Mutations in a helical minibinder against a DUF5776 domain

The target was a DUF5776 domain-containing protein from Priestia, of which the sequence used may represent a single domain.

Target sequence: MGTVKVLVDDLLYYNKKDWNAKVGKAKKDNVLTVVSKIKVKSAYIYELISGMYITAATKFLKFTSK

Starting minibinder, 85 residues: MSEDDREIAKEAMNNPAAAQDFMNVVEERAAAVKSSSSSSPQQKKDLKEMLRMLGKVIKKWGKQRPTLGKNMKETYKEAKKAVNQ

Folding the sequences together gives this model.
């Protein structure tokens, strides 16, 4: 689906499609491969090729489609 | 506020990833209000309620996660402007 470039340090990612999941931190300038965009409640998140999830907020990520 | 909005706001007090995502919902709603000169009173009312909850979330996480706190405070300020337009 595309890639995202992380625009801030300490951007949180998580290992399940809900917020009770384990949380990790991405570093600024990391480039992550996105498989899909999912809506969870009112929020949009990206599913990463690694099986992790991260916010879809454009303030924190630059999305580039294939 | 919708039930989905209330659920993410509730989780934002318990999980920093949820707080991050709640902040983004607030930003999207504020942008919608700002982009419409005829935004409905209900949209502004909902945004006001979301800002009240975001203020609590900032107090919960802002010191523990300074970058998240900074970003949430910026979102709070921008959304406040949208409410007051």
């Amino acid at each position: 689906m595309g890639t995202v470039k992380v625009l801030v340090d300490d951007l949180l990612y998580y290992n399940k499609k809900d917020w009770n999941a384990k949380v990790g931190k991405a570093k600024k300038d990391n480039v992550l491969t996105v498989v899909s965009k999912i809506k969870v409640k009112s929020a949009y998140i990206y599913e990463l090729i690694s099986g992790m999830y991260i916010t879809a907020a454009t303030k924190f990520l630059k999305f580039t489609s294939k | 506020m919708s039930e989905d909005d209330r659920e993410i706001a509730k989780e934002a007090m318990n999980n920093p990833a949820a707080a991050q995502d709640f902040m983004n919902v607030v930003e999207e709603r504020a942008a919608a209000v700002k982009s419409s000169s005829s935004s409905s009173p209900q949209q502004k009312k909902d945004l006001k309620e979301m800002l009240r909850m975001l203020g609590k979330v900032i107090k919960k996480w802002g010191k523990q996660r300074p970058t998240l706190g900074k970003n949430m405070k910026e979102t709070y300020k921008e959304a406040k402007k949208a409410v007051n337009q």

The site on the target combined strand residues, including Leu12, Tyr44 and Thr55, with loops bearing Trp19, Lys41, Ser42, Lys59 and Phe60. All structures and binding effects described here were computed, and none was measured. Each round mutated the binder, starting from the best design so far, called the template.

1. Asp21→Ala changed a helix 2 residue that hydrogen-bonded to target Tyr14 and Trp19 and lay against Trp19 and Ala43. Predicted affinity was lower, and the starting design remained the template. No reliable complex emerged, suggesting that the carboxylate helped position this version of the binder.

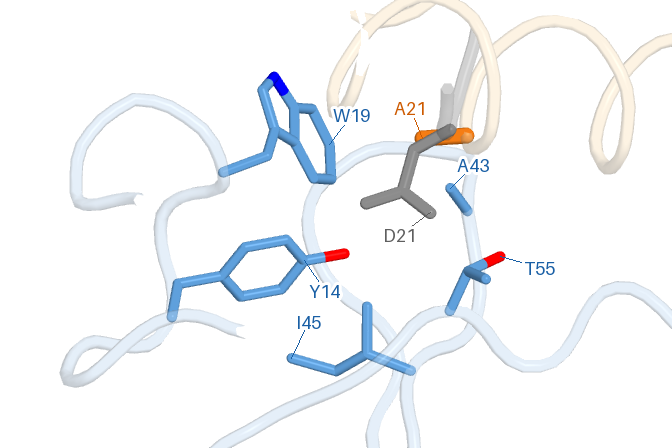
Asp21→Ala near target Tyr14, Trp19 and Ala43, with the old side chain gray, the new one orange and target residues blue. In every panel, a dashed line is a polar contact in that particular model; only those that persist from model to model count as bonds in the text.

2. Asn71, in helix 4, rested against target Phe60. Asn71→Ala was predicted to strengthen binding greatly and became the template. Alanine kept that contact and binder Gln20 also reached Phe60, although binder Asn24 lost its hydrogen bond to target Thr55. A methyl group probably suited the aromatic ring better than a larger, polar amide.

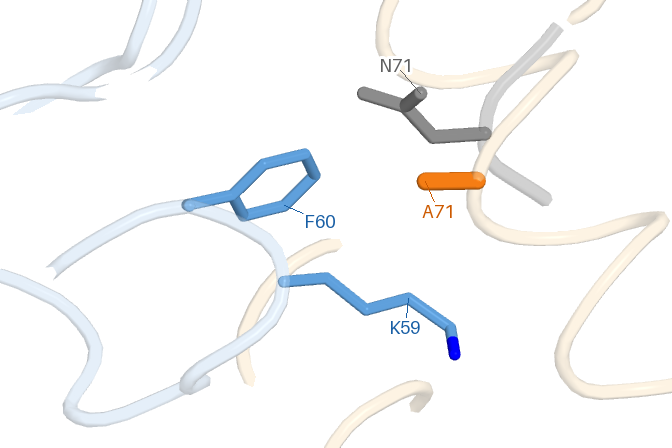
Asn71→Ala beside target Lys59 and Phe60.

3. Ala17→Arg altered a helix 2 residue lying against target Leu12 and Tyr14. Predicted binding was much weaker. Arginine reached further, hydrogen-bonding to the target backbone at Trp19 and Ala21, but binder Asp21 lost its bond to target Tyr14. The long, charged side chain may have disturbed a close fit, despite making more contacts.

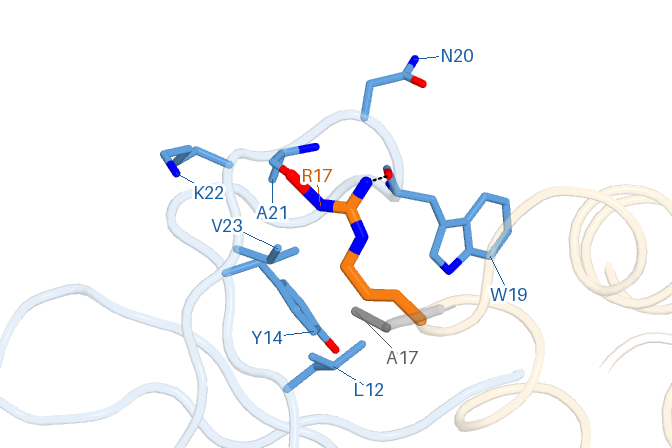
Ala17→Arg among target Leu12, Tyr14, Trp19 and Ala21.

4. Arg65→Glu reversed the charge of a loop residue that touched target Leu12 and lay near the like-charged Lys25. It was predicted to be strongly deleterious. Glutamate formed a salt bridge with Lys25 but no longer touched Leu12, and binder Leu68 left target Phe60. An exposed ion pair was apparently not enough to replace what arginine provided.

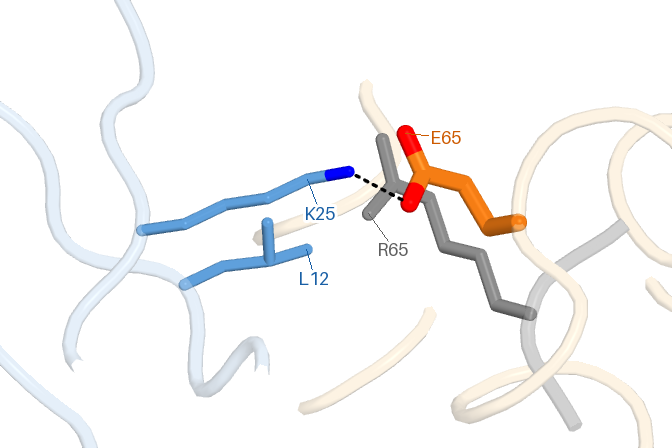
Arg65→Glu with target Leu12 and Lys25.

5. Asn24→Glu replaced a helix 2 amide that contacted target Ala57. The variant was inferior by the score. Glutamate touched target Ala56 and Ala57 and hydrogen-bonded to the Tyr44 backbone, while binder Ile8 lost contact with target Ala43. Shedding water from a charged group in these uncharged surroundings may have cost more than the bond returned.

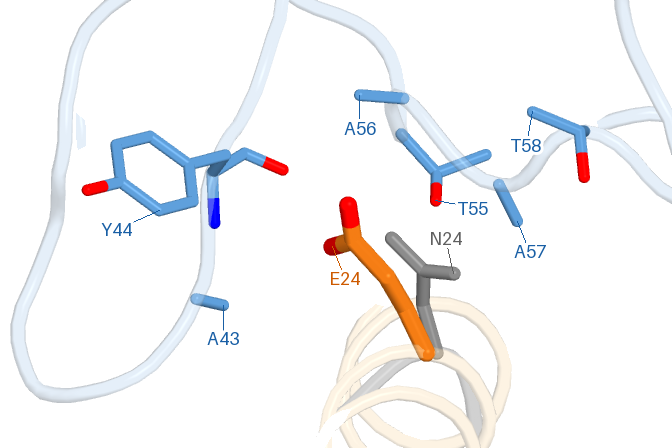
Asn24→Glu near target Tyr44, Ala56 and Ala57.

6. Asp21→Phe exchanged the carboxylate, by then hydrogen-bonded to target Tyr14, Trp19 and Thr55, for an aromatic ring. Predicted affinity was far lower. The ring met target Trp19, Val40, Ala43 and Ile45, but those hydrogen bonds vanished, as did the salt bridge from binder Glu27 to target Lys59. Its bulk probably shifted helix 2.

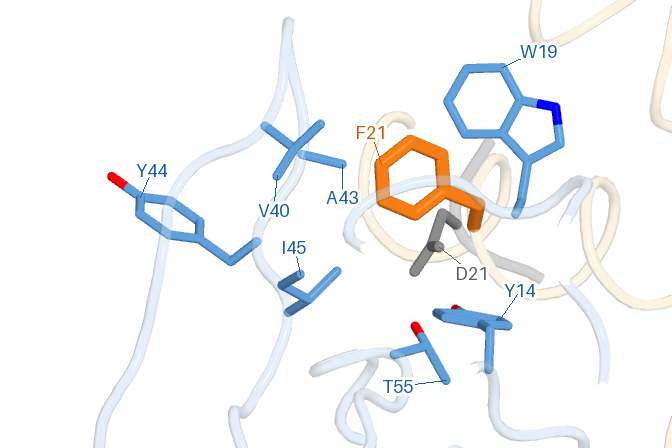
Asp21→Phe among target Trp19, Val40, Ala43 and Ile45.

7. Ala17→Glu/Gln20→Ala changed two helix 2 residues. Ala17 touched target Leu12 and Tyr14, while Gln20 bonded to the Leu12 backbone and contacted Leu12, Thr55 and Phe60. The pair was predicted to weaken binding severely, and no dependable pose was found. Either the added charge or the loss of glutamine's contacts could have been responsible.

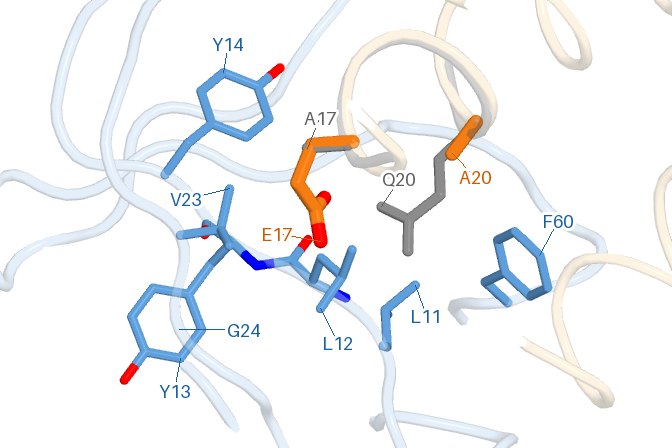
Ala17→Glu/Gln20→Ala laid onto the template's pose, near target Leu11, Leu12 and Tyr14.

8. Arg65→Tyr put a neutral ring in place of the arginine beside target Leu12 and Lys25. Predicted binding was much weaker. Tyrosine retained the Leu12 contact, and binder Glu74 gained a salt bridge to target Lys59. The contacts did not explain this result, and they showed that the Leu12 contact alone could not account for arginine's advantage.

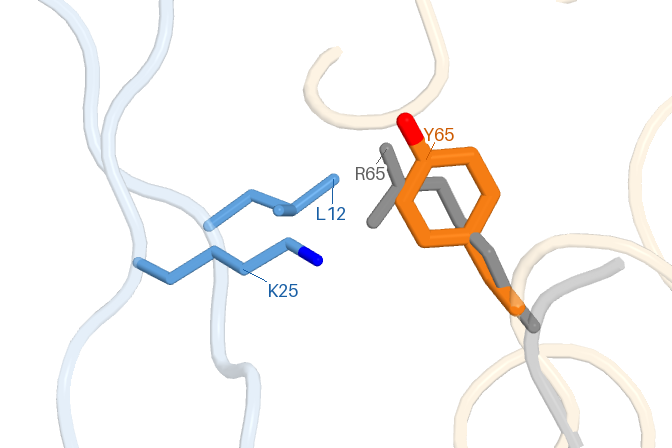
Arg65→Tyr with target Leu12 and Lys25.

9. Val25→Phe/Leu68→Asp altered a helix 2 contact with target Ser42 and Ala43 and a helix 4 contact with target Phe60. The variant was far inferior by the score, and its placement was uncertain. Crowding at position 25 and a charge against the Phe60 ring were both plausible causes, but were not tested apart.

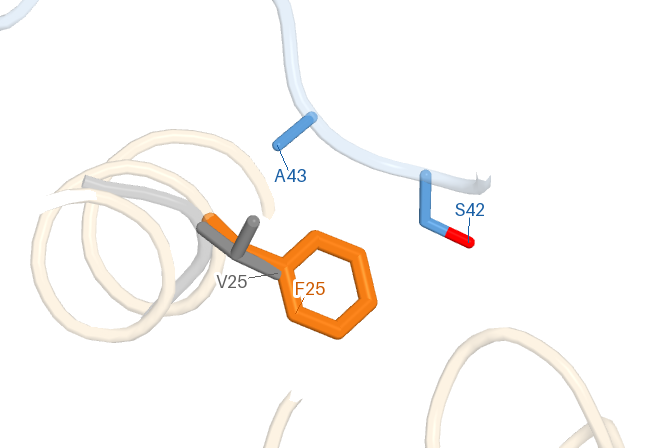
The Val25→Phe mutation beside target Ser42 and Ala43.

10. Ser36→Gly/Lys81→Ala changed a loop residue and a helix 4 residue, neither in steady contact with the target. Predicted affinity was higher, and the pair entered the template. The new residues also stayed clear of the target. Glycine eases turns and alanine favors helices, so the benefit may have arisen within the binder, from either mutation or both.

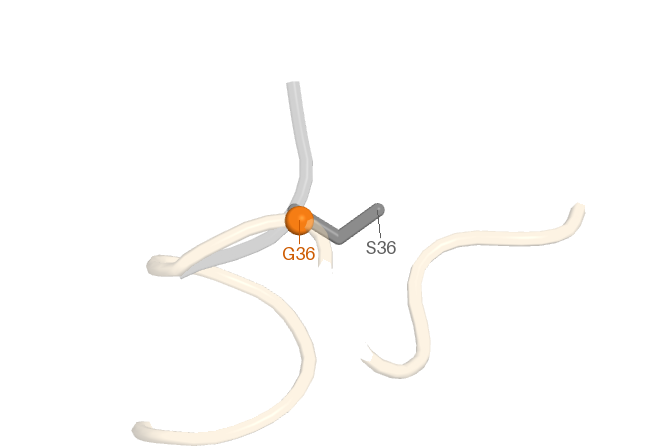
The Ser36→Gly mutation, with no target residue close enough to draw.

11. Met53, in helix 3, had no lasting contact with the target. Met53→Phe was predicted to be beneficial and was carried forward. Phenylalanine made no steady contact either. The larger, stiffer side chain may have improved packing among the binder's helices, though the interface offered no evidence of this.

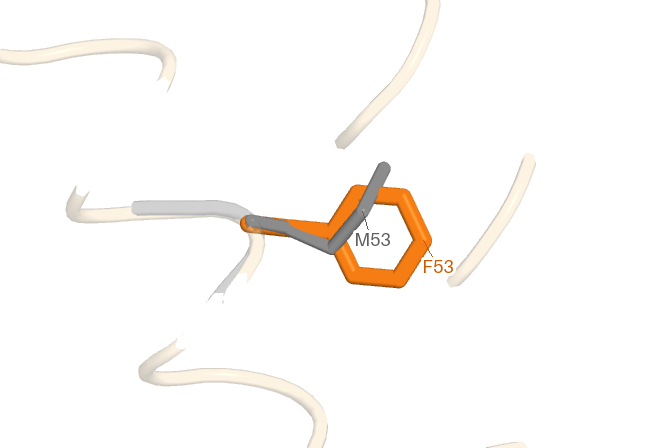
Met53→Phe, with no target residue close enough to draw.

12. Ala71→Val enlarged the helix 4 side chain facing target Phe60. It was predicted to weaken binding. Valine touched both Phe60 and Lys59, but binder Met23 and Glu27 lost their interactions with that target lysine. Since asparagine was also inferior to alanine here, the position seemed to favor a small side chain.

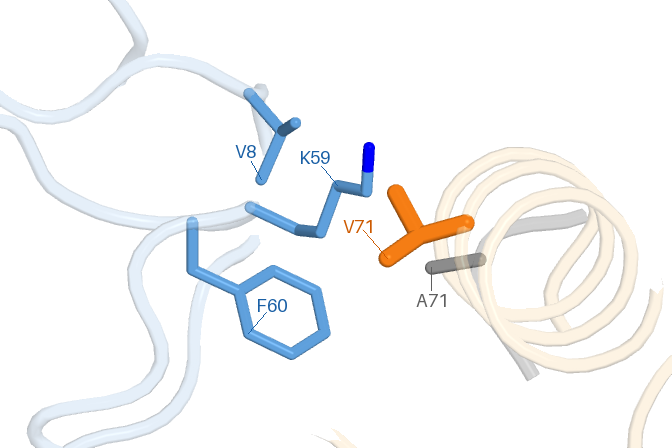
Ala71→Val near target Val8, Lys59 and Phe60.

13. Asp5→Pro/Glu7→Gln removed two acids from helix 1. Asp5 hydrogen-bonded to target Ser42, partly through its backbone, and Glu7 formed a salt bridge with target Lys41. Predicted affinity was far lower, with no trustworthy model of the complex. Proline lacks a backbone NH and glutamine lacks a charge, so either might have loosened this attachment.

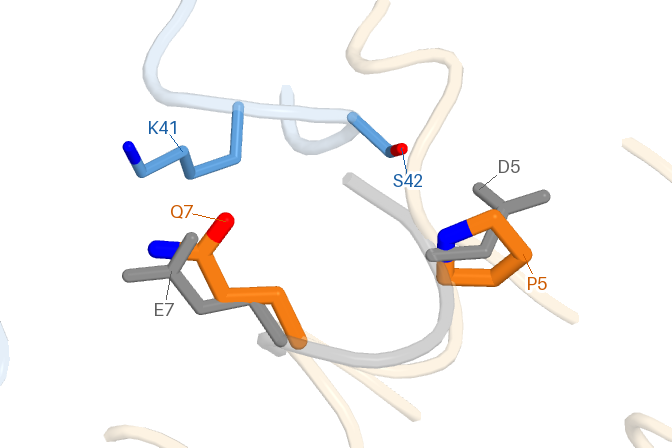
Asp5→Pro/Glu7→Gln laid onto the template's pose, beside target Lys41 and Ser42.

14. Lys45→Gln removed a charge from a helix 3 position with no steady target contact. It was predicted to be neutral, and the template was unchanged. Glutamine likewise stayed off the interface, where one long polar side chain could presumably stand in for another.

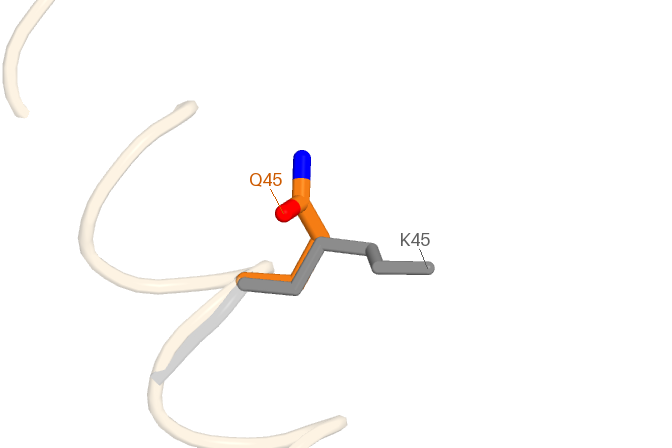
Lys45→Gln, with no target residue close enough to draw.

15. Asp21→Ala/Thr75→Leu combined changes in helices 2 and 4. Asp21 hydrogen-bonded to target Tyr14, Trp19 and Thr55, whereas Thr75 only grazed target Lys59. Predicted binding was stronger, and both mutations joined the template. Ala21 rested on Trp19, and Leu75 lay against Lys59, probably along its hydrocarbon stem. Binder Glu11 gained a hydrogen bond to Trp19 and a salt bridge to target Lys41, perhaps making up for the lost carboxylate. Asp21→Ala alone had been predicted to be deleterious, but in an earlier template, so the gain could not be assigned to leucine alone.

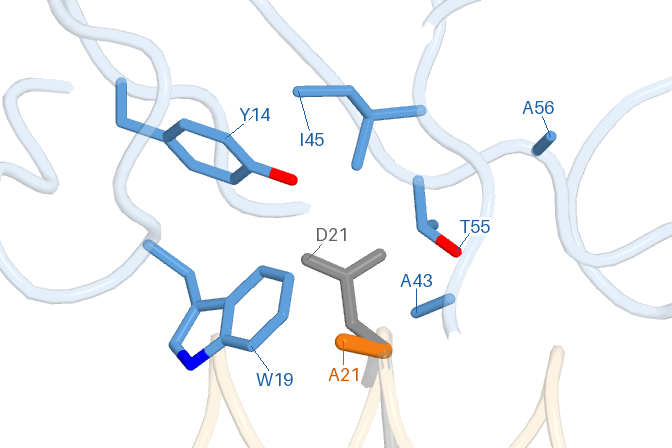
The Asp21→Ala mutation near target Tyr14, Trp19 and Thr55.

16. Ala18→Asn/Arg65→Phe changed a helix 2 residue against target Trp19 and the loop arginine near target Lys25. The combination was predicted to be highly deleterious and yielded no well-defined pose. Asparagine may have crowded the indole ring, but the earlier results at position 65 made the loss of arginine an equally plausible cause.

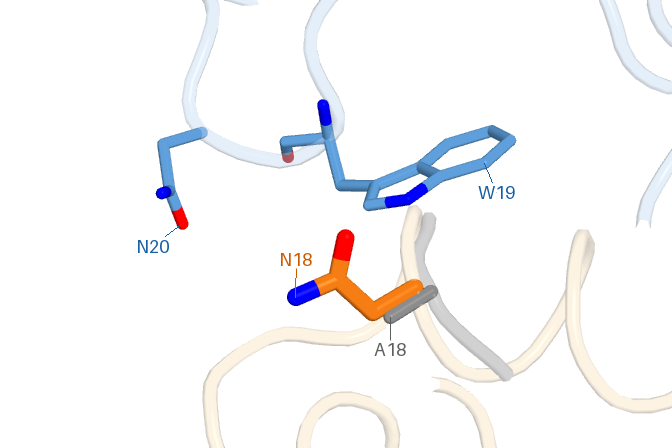
The Ala18→Asn mutation beside target Trp19 and Asn20.

17. Glu78→Asp shortened a helix 4 acid that formed a salt bridge with target Lys59. Predicted affinity was essentially unchanged, and the template was retained. Aspartate preserved the bridge, and binder Arg65 gained one with target Asp10. Charge seemed to matter more than reach at position 78.

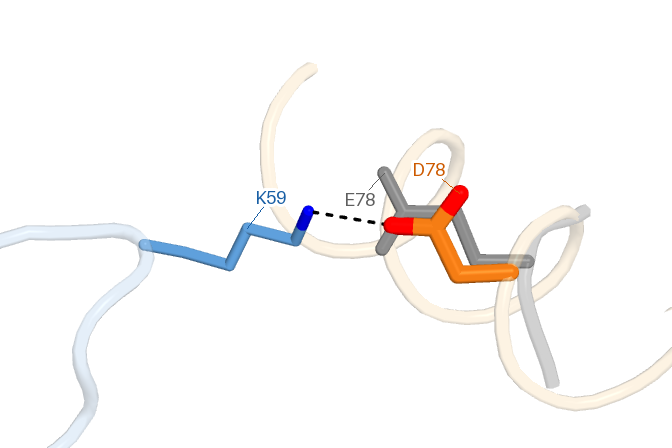
Glu78→Asp beside target Lys59.

The best design was the template from round 15, carrying Asp21→Ala/Ser36→Gly/Met53→Phe/Asn71→Ala/Thr75→Leu/Lys81→Ala. Its interface was modelled with confidence, and its predicted binding was far stronger than that of the starting design.

Final sequence: MSEDDREIAKEAMNNPAAAQAFMNVVEERAAAVKSGSSSSPQQKKDLKEMLRFLGKVIKKWGKQRPTLGKAMKELYKEAKAAVNQ

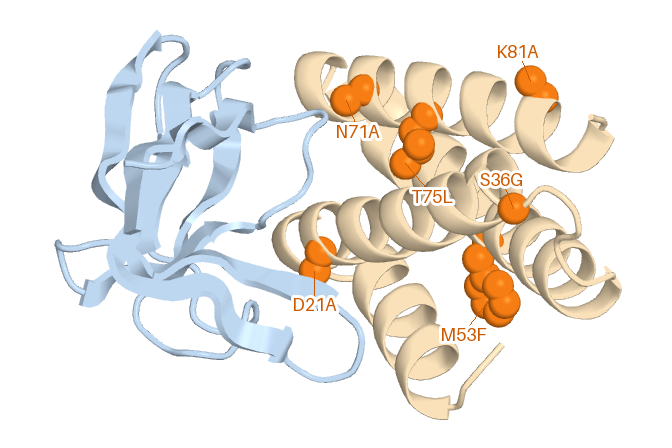
The final complex, with the target pale blue, the binder pale orange and side chains that differ from the start as orange spheres.

The predictions favored a closely fitted helix 2, with binder Ala17, Ala18 and Ala21 against target Trp19, Gln20 bonded to the target Leu12 backbone, and a neutral Asn24 beside target Tyr44 and Ala57. Position 21 accepted aspartate or, in the right context, alanine. In helix 4, they favored a small Ala71, with Leu68 alongside, against target Phe60, and Leu75 and an acid at 78 beside target Lys59. The best design also kept the helix 1 acids facing target Lys41 and Ser42, and Arg65 outperformed its replacements despite the nearby target Lys25. The predictions disfavored long charged residues at binder position 17, glutamate at 24, an aromatic ring at 21 and anything tried that was larger than alanine at 71. Extra contacts or a new salt bridge did not ensure higher predicted affinity, whereas some changes away from the interface raised it.